The target is a PqqD family chaperone from Actinomycetes, involved in lasso peptide biosynthesis. The sequence shown may be a single domain of it.

Target sequence: MSVSLAAHVTVVDTDGDAMVLLDERTGKYRQLNPTGALVLRLLLRGATAEDAAAALAERYPQAGAGAGEDVARLLGALRQAGLLRH

The binder is an antibody Fv, numbered sequentially along each chain.

Starting design: VH: EVQLEESGGGLVTPGGSLRLSCAASGYTSSFHQMSWVRQTPEKRLEWVAFINSSGSKKSYPDTVKGRFTISRDDAKNTLYLQMSSLQSEDTAMYYCTRGEVDGPAYWGRGTTLTVSS VL: QAVVTQESALTTSPGETVTLTCRSSTGAVTKIHDANWVQEKPDHLFTGLIGATNTRTAGVPVRFSGSLIGGKAALTITGAQTEDEAIYFCALQYGTNLVFGGGTKLTVL

The predicted pose of the binder on its target:
């Protein structure tokens, strides 16, 4: 399964490494910190959750053993918010 | 440090097949996604294949989908591009690239494919 | 099909600051497009400079920086040097598809 943003979601950039998603249905924002932004970018371009976890652990070593759960948590949160295309 | 060396290019007639190889060496991160990118005679760069670190995900642009297959053999540190049904528009210099977490970082020197009748 | 557009040519002088831009036909360039900048020198020597919009590849001089400006990706060379004369390509990620611009020929006189 590939990951993609729902049609009603707009990416609003910030000056830093963070990323903001705008839900145009509700007008609400969700901010992703640099680690969440990295994971989402990788998944959107076709990385698996396992690949994203490996990349997260390499880029942010302190996420190491928990990187897989962090990726799963992010995906679950985005899906629950209706921000990903089914 | 990281070195990528493509090989296997040559002259092929339309409809033919050819397999490119890319040998990788040097220090690399544990994350290693790989791609093939070609430069046409018109000097345009075109992405033609992607494979993720595990090899479980592959992607291609519509222009080559169904004709090109990317694969990797991590025991040999080698990336492959199997090409079939080659046409004149596939004539190009083909590069393998090795990406760090934040995008492509390393390019090889390329291998030339010429498709000519 | 997305089209990525760059200036065809720019001229600068040693010591000057020059900015190359990269525009998407689909709208504003954002961080999900993972803008990449690649330098081509003779003969077919490609060097990755910037990935993920603003991250320098290891070993790339600090005079090269990447950013988003006015809905475009930008490569800025602060204090250009004669060896920076080259062709610079940007690439933007659209889901699983990577699309390159036509390249900017930078002349340093």
């Amino acid at each position: 399964m590939s990951v993609s943003l729902a049609a009603h979601v707009t990416v609003v950039d910030t000056d830093g490494d963070a990323m903001v998603l705008l839900d145009e249905r509700t007008g609400k924002y969700r901010q992703l910190n640099p680690t969440g932004a990295l994971v989402l970018r990788l998944l959107l371009r076709g990385a698996t959750a396992e690949d994203a976890a490996a990349a997260l652990a390499e880029r942010y070593p302190q996420a190491g053993a928990g990187a897989g759960e962090d990726v799963a948590r992010l995906l679950g949160a985005l899906r629950q918010a209706g921000l990903l295309r089914h | 440090e990281v070195q990528l060396e493509e090989s296997g290019g040559g002259l092929v007639t339309p409809g033919g097949s050819l397999r490119l190889s890319c040998a990788a060496s040097g220090y690399t991160s544990s994350f290693h996604q790989m791609s093939w990118v070609r430069q046409t005679p018109e000097k345009r760069l075109e992405w033609v294949a992607f494979i993720n670190s595990s090899g479980s995900k592959k992607s291609y642009p519509d222009t080559v989908k169904g004709r090109f297959t990317i694969s990797r053999d991590d025991a040999k540190n080698t990336l492959y591009l199997q090409m079939s049904s080659l046409q004149s528009e596939d004539t190009a210099m083909y590069y393998c690239t090795r990406g760090e977490v934040d995008g492509p970082a390393y390019w090889g020197r390329g291998t030339t494919l010429t498709v000519s009748s | 099909q997305a089209v990525v557009t760059q200036e065809s040519a720019l001229t600068t002088s040693p010591g000057e600051t020059v900015t190359l831009t990269c525009r998407s036909s689909t709208g504003a360039v954002t961080k999900i497009h993972d803008a990449n900048w690649v330098q081509e020198k003779p003969d077919h020597l490609f060097t990755g400079l910037i990935g993920a919009t603003n991250t320098r590849t290891a070993g790339v001089p600090v005079r090269f920086s990447g950013s988003l400006i006015g809905g475009k990706a930008a490569l800025t060379i602060t204090g250009a040097q004669t060896e920076d004369e080259a062709i610079y390509f940007c690439a933007l990620q659209y889901g699983t598809n990577l699309v390159f611009g036509g390249g900017t020929k930078l002349t340093v006189l």

The site spans a helical surface and neighbouring strands. The heavy chain meets target Leu38, Asp51, Ala55, Glu58 and Arg59, the light chain meets Val11, Asp13, Met19, Arg41 and Leu44, and both reach Arg45. All structures here are modelled, and every effect on binding is computed rather than measured.

Each variant is compared with the reference, the best design so far.

## Variant 1

What happens on changing heavy-chain glycine 103 to asparagine, light-chain lysine 31 to aspartate and light-chain glycine 95 to serine? Lys31 hydrogen-bonds to target Asp13 and nearby backbone and rests against Asp17. Gly95 grazes target Leu44 and Arg45, while Gly103 has no steady contact.

Prediction: The variant is expected to bind far worse, and no reliable placement emerges. An aspartate facing target Asp13 and Asp17 may be repelled, though losing the glycines could also strain the loops.

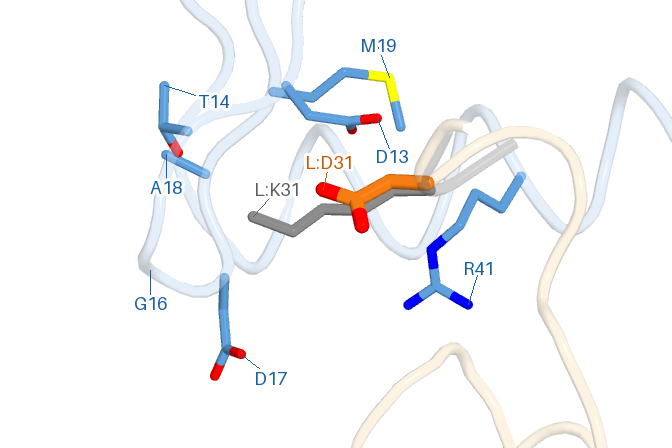
Light-chain lysine 31 to aspartate, overlaid on the reference pose near target Asp13 and Asp17, with the old side chain gray, the new one orange and target residues blue. These views use one predicted model apiece and draw its polar contacts as dashes; the discussion ignores those that don't recur across predictions.

## Variant 2

How does the design respond to changing heavy-chain phenylalanine 31 to glycine and asparagine 52 to glutamine? Phe31 lies against target Asp51 and Ala55, and Asn52 hydrogen-bonds to Asp51.

Prediction: These changes are predicted to weaken binding greatly, leaving the complex uncertain. Glycine gives up the ring's packing surface, and the longer glutamine may misplace its amide.

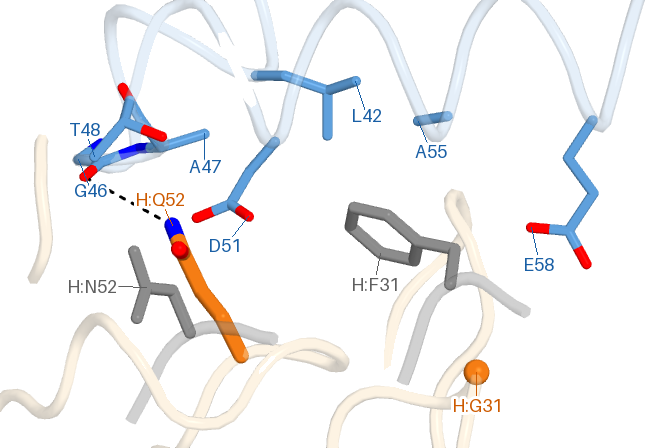
Heavy-chain phenylalanine 31 to glycine and asparagine 52 to glutamine, near target Asp51 and Ala55.

## Variant 3

What about heavy-chain phenylalanine 31 to leucine, heavy-chain serine 53 to arginine and light-chain threonine 96 to tryptophan? Phe31 covers target Asp51 and Ala55, Ser53 brushes Asp51, and Thr96 skims Leu44, Arg45 and Gly46.

Prediction: The combination is expected to hurt badly, with no dependable binding arrangement. Leucine may not replace the flat ring, or the bulky newcomers may crowd the interface.

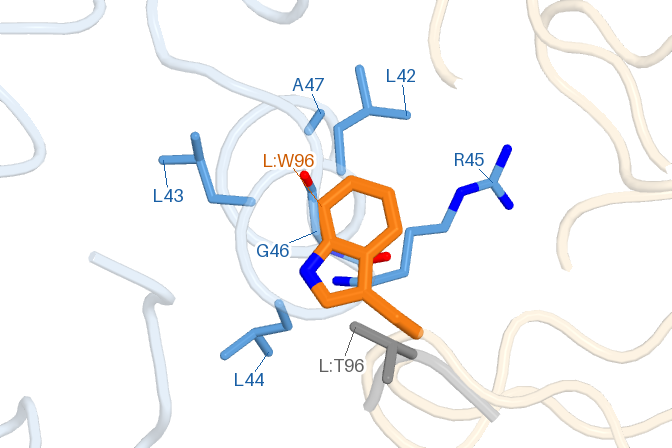
Light-chain threonine 96 to tryptophan, overlaid on the reference pose near target Leu44, Arg45 and Gly46.

## Variant 4

What follows from heavy-chain serine 30 to tyrosine and light-chain isoleucine 32 to valine? The Ser30 backbone hydrogen-bonds to target Glu58, and Ile32 sits against Val11, Met19 and Leu44.

Prediction: The pair is predicted to impair binding severely, and the model finds no convincing fit. Tyrosine may be too large beside target Glu58, but its effect cannot be separated from valine's.

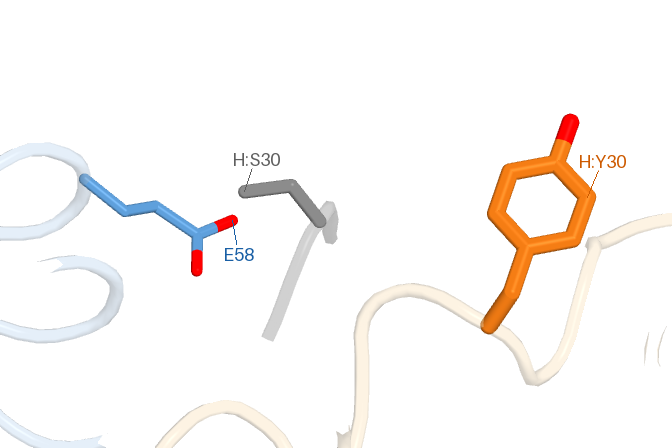
Heavy-chain serine 30 to tyrosine, overlaid on the reference pose near target Glu58.

## Variant 5

What is the effect of heavy-chain glutamine 33 to phenylalanine, heavy-chain serine 53 to asparagine and light-chain aspartate 34 to alanine? Gln33 hydrogen-bonds to target Arg45, Ser53 brushes Asp51, and Asp34 forms salt bridges with Arg41 and Arg45.

Prediction: This variant is predicted to bind better and becomes the reference. Phe33 settles against target Leu42, Arg45, Ala47 and Asp51, while Asn53 and Ala34 make only glancing contact. The new packing plausibly outweighs the lost salt bridges, including one between heavy-chain Asp102 and target Arg59.

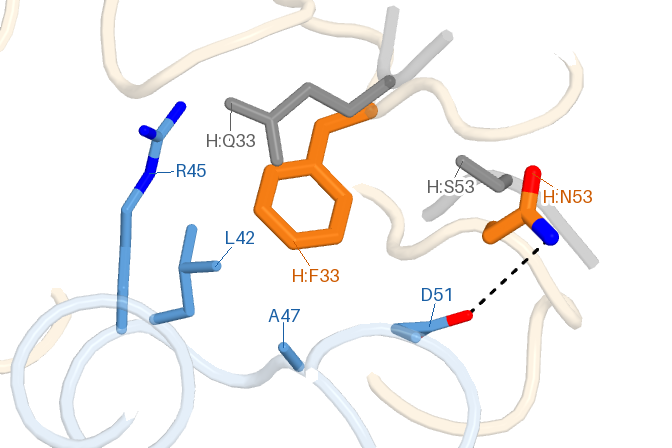
Heavy-chain glutamine 33 to phenylalanine and serine 53 to asparagine, near target Leu42, Arg45, Ala47 and Asp51.

## Variant 6

How do heavy-chain lysine 57 to threonine and valine 101 to isoleucine fare? Lys57 leans on target Gly46, and Val101 hardly reaches Leu42 and Arg45.

Prediction: The changes are expected to help, and both are kept. Thr57 hydrogen-bonds to the backbone of target Gly46, and Ile101 reaches Leu38. A short hydroxyl side chain suits exposed backbone, and an extra carbon may improve nonpolar packing.

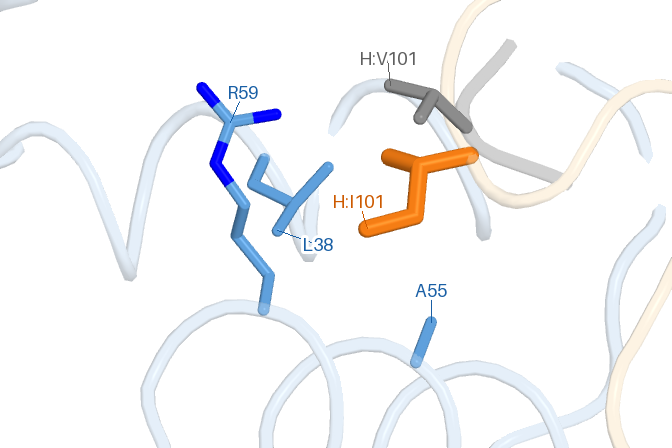
Heavy-chain valine 101 to isoleucine, near target Leu38, Ala55 and Arg59.

## Variant 7

What does changing heavy-chain phenylalanine 50 to tyrosine do? The existing ring lies against target Arg45.

Prediction: It is predicted to strengthen binding, so Tyr50 joins the reference. The ring keeps its contact and gains a hydrogen bond to the Arg45 backbone, presumably through the added hydroxyl. Heavy-chain Asn52 also switches its hydrogen bond from target Asp51 to the Gly46 backbone.

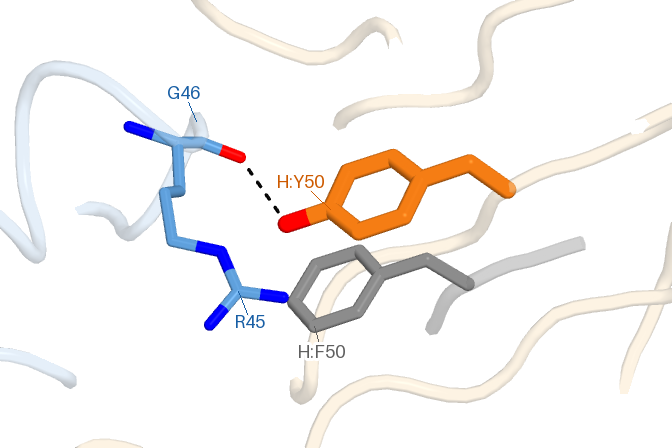
Heavy-chain phenylalanine 50 to tyrosine, near target Arg45 and Gly46.

## Variant 8

What if heavy-chain phenylalanine 33 changes to methionine? Phe33 nestles among target Leu42, Arg45 and Ala47.

Prediction: The variant is predicted to bind much worse. Met33 holds only Arg45, and both heavy-chain Tyr50 and light-chain Gln93 lose their hydrogen bonds to that residue. A rigid ring seems to support its neighbours in a way that a flexible hydrophobic chain does not.

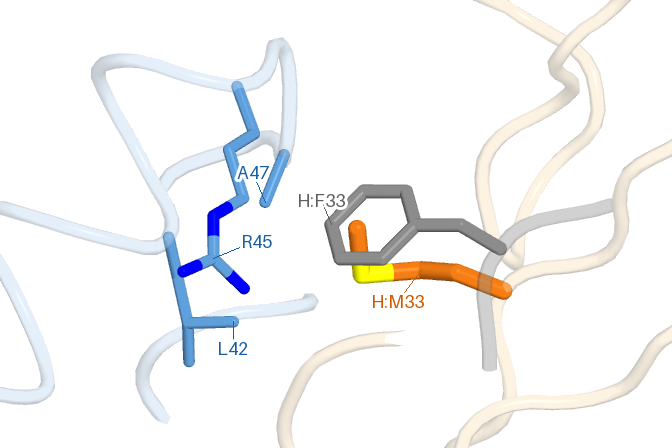
Heavy-chain phenylalanine 33 to methionine, near target Leu42, Arg45 and Ala47.

## Variant 9

What comes of heavy-chain phenylalanine 33 to threonine, heavy-chain asparagine 52 to glycine and light-chain lysine 31 to arginine? Phe33 touches target Leu42, Arg45 and Ala47, Asn52 bonds to the Gly46 backbone, and Lys31 bonds to Asp13 and the Gly16 backbone.

Prediction: Together they are expected to hurt greatly, and no trustworthy pose results. Losing the Phe33 ring is a likely cause, given variant 8, though the other changes may contribute.

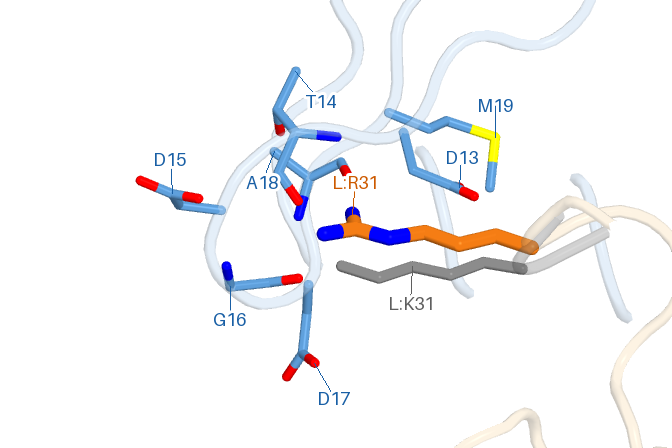
Light-chain lysine 31 to arginine, overlaid on the reference pose near target Asp13, Gly16 and Asp17.

## Variant 10

What happens with heavy-chain serine 30 to threonine, threonine 57 to lysine and isoleucine 101 to valine? Ser30 grazes target Glu58, Thr57 bonds to the Gly46 backbone, and Ile101 contacts Leu42 and Ala55.

Prediction: The set is predicted to weaken binding sharply. Thr30 still grazes Glu58 and Val101 packs against Leu38 and Leu42, but Lys57 makes only faint contact. Heavy-chain Tyr50 and Asn52 lose their bonds to target backbone too, suggesting that these hydrogen bonds depend on one another.

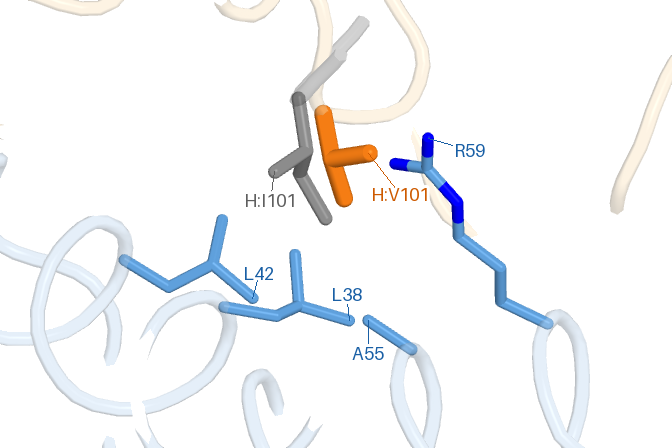
Heavy-chain isoleucine 101 to valine, near target Leu38, Leu42 and Ala55.

## Variant 11

What about heavy-chain serine 30 to threonine, heavy-chain glycine 99 to aspartate and light-chain isoleucine 32 to threonine? Ser30 brushes target Glu58, Gly99 has no steady partner, and Ile32 lies against Val11, Met19 and Leu44.

Prediction: These changes are predicted to improve binding, and all carry forward. Asp99 forms a salt bridge with target Arg45, a plausible source of the gain. Thr32 keeps Val11 and Leu44 but releases Met19, while Thr30 still only brushes Glu58.

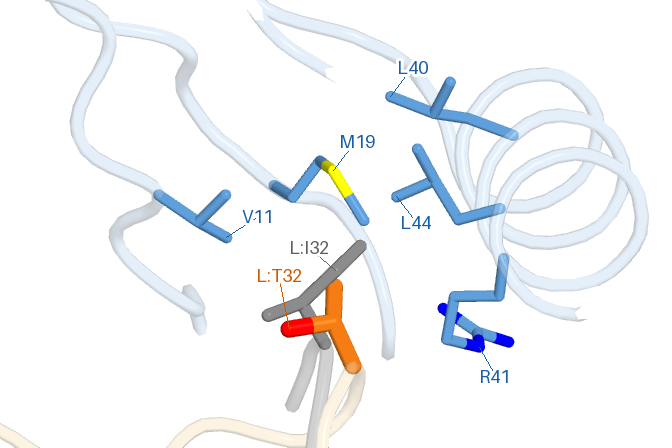
Light-chain isoleucine 32 to threonine, near target Val11, Met19 and Leu44.

## Variant 12

How does the design take heavy-chain phenylalanine 31 to glycine, phenylalanine 33 to tyrosine and tyrosine 50 to phenylalanine? Phe31 spans target Asp51, Ala54, Ala55 and Glu58, Phe33 meets Arg45 and Ala47, and Tyr50 bonds to the Arg45 backbone.

Prediction: The variant is expected to bind far worse, with no clear placement on the target. Removing a broadly packed ring and a bonding hydroxyl could explain this, so Tyr33 cannot be judged separately.

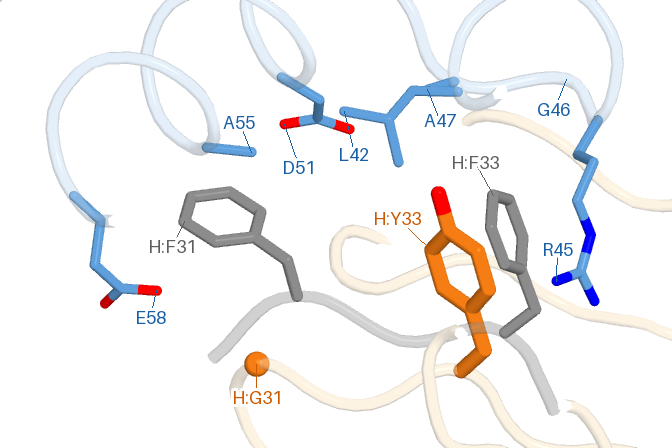
Heavy-chain phenylalanine 31 to glycine and phenylalanine 33 to tyrosine, overlaid on the reference pose near target Arg45, Ala47, Asp51 and Ala55.

## Variant 13

What does heavy-chain tyrosine 50 to phenylalanine do alone? Tyr50 hydrogen-bonds to the backbone of target Arg45.

Prediction: The change is predicted to impair binding. Phe50 packs against Arg45 but cannot make that bond. Together with variant 7, this points to the hydroxyl as the useful difference.

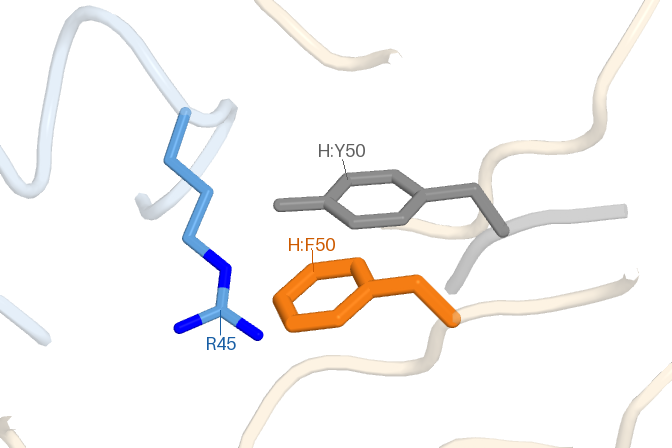
Heavy-chain tyrosine 50 to phenylalanine, beside target Arg45.

## Variant 14

What follows from heavy-chain isoleucine 101 to methionine and aspartate 102 to leucine? Ile101 rests on target Leu42, while Asp102 touches Leu38 and forms a salt bridge with Arg41.

Prediction: The pair is expected to hurt considerably. Met101 packs against target Ala55 instead, and Leu102 finds no steady contact. The added hydrophobic surface apparently cannot replace the charge pairing and the fit against Leu42.

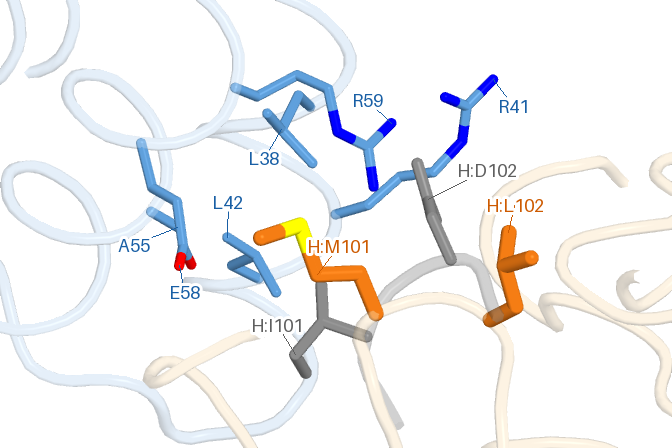
Heavy-chain isoleucine 101 to methionine and aspartate 102 to leucine, near target Leu38, Arg41, Leu42 and Ala55.

## Variant 15

What is the effect of light-chain asparagine 97 to histidine? Asn97 has no steady contact with the target.

Prediction: The variant is predicted to bind better and becomes the reference. His97 makes no steady contact either, so the contacts do not explain the gain.

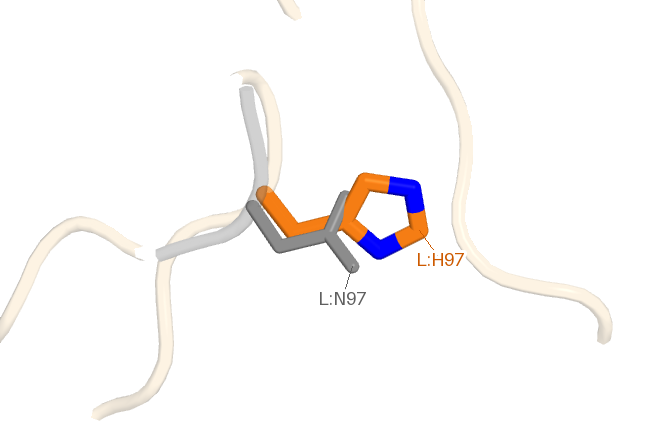
Light-chain asparagine 97 to histidine, with no target residue close enough to be drawn.

## What the target wants

Variant 15 is the best design overall, and it is predicted to bind far better than the start. It carries new heavy-chain Thr30, Phe33, Tyr50, Asn53, Thr57, Asp99 and Ile101, and light-chain Thr32, Ala34 and His97.

Final design: VH: EVQLEESGGGLVTPGGSLRLSCAASGYTSTFHFMSWVRQTPEKRLEWVAYINNSGSTKSYPDTVKGRFTISRDDAKNTLYLQMSSLQSEDTAMYYCTRDEIDGPAYWGRGTTLTVSS VL: QAVVTQESALTTSPGETVTLTCRSSTGAVTKTHAANWVQEKPDHLFTGLIGATNTRTAGVPVRFSGSLIGGKAALTITGAQTEDEAIYFCALQYGTHLVFGGGTKLTVL

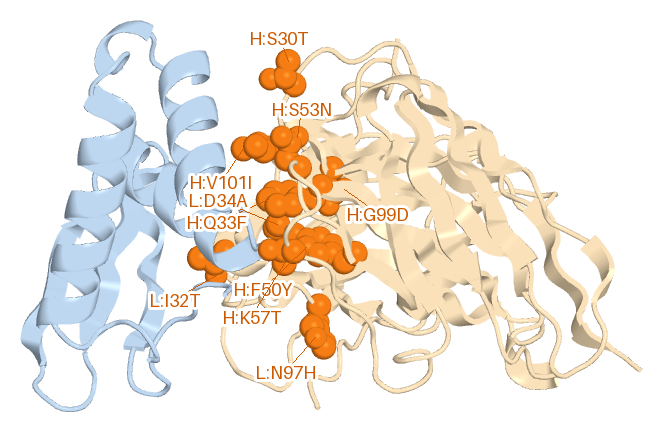
The whole final complex, with the target pale blue, the binder pale orange and side chains that differ from the start as orange spheres.

The predictions favor surrounding target Arg45 with a phenylalanine ring at heavy-chain 33, a tyrosine at 50 and a negative charge at 99, joined by light-chain Gln93. They also favor compact polar residues, heavy-chain Asn52 and Thr57, against the target's Gly46 backbone. Along the helices, heavy-chain Phe31 covers target Ala54, Ala55 and Glu58, branched Ile101 fits against Leu42, and acidic Asp102 pairs with Arg41. Heavy-chain Thr30 and Ser54 hydrogen-bond to target Glu58 and Asp51, respectively. At the strands, light-chain Lys31 complements the target's acidic Asp13 and Asp17, while light-chain Thr30 and Thr32 cover Val11.

The predictions argue most directly against methionine at heavy-chain 33 and against removing the hydroxyl at 50. Less certainly, because these changes come in groups, they discourage shrinking heavy-chain Phe31, adding bulk at the interface's edges, making heavy-chain 102 nonpolar, or placing a negative charge at light-chain 31.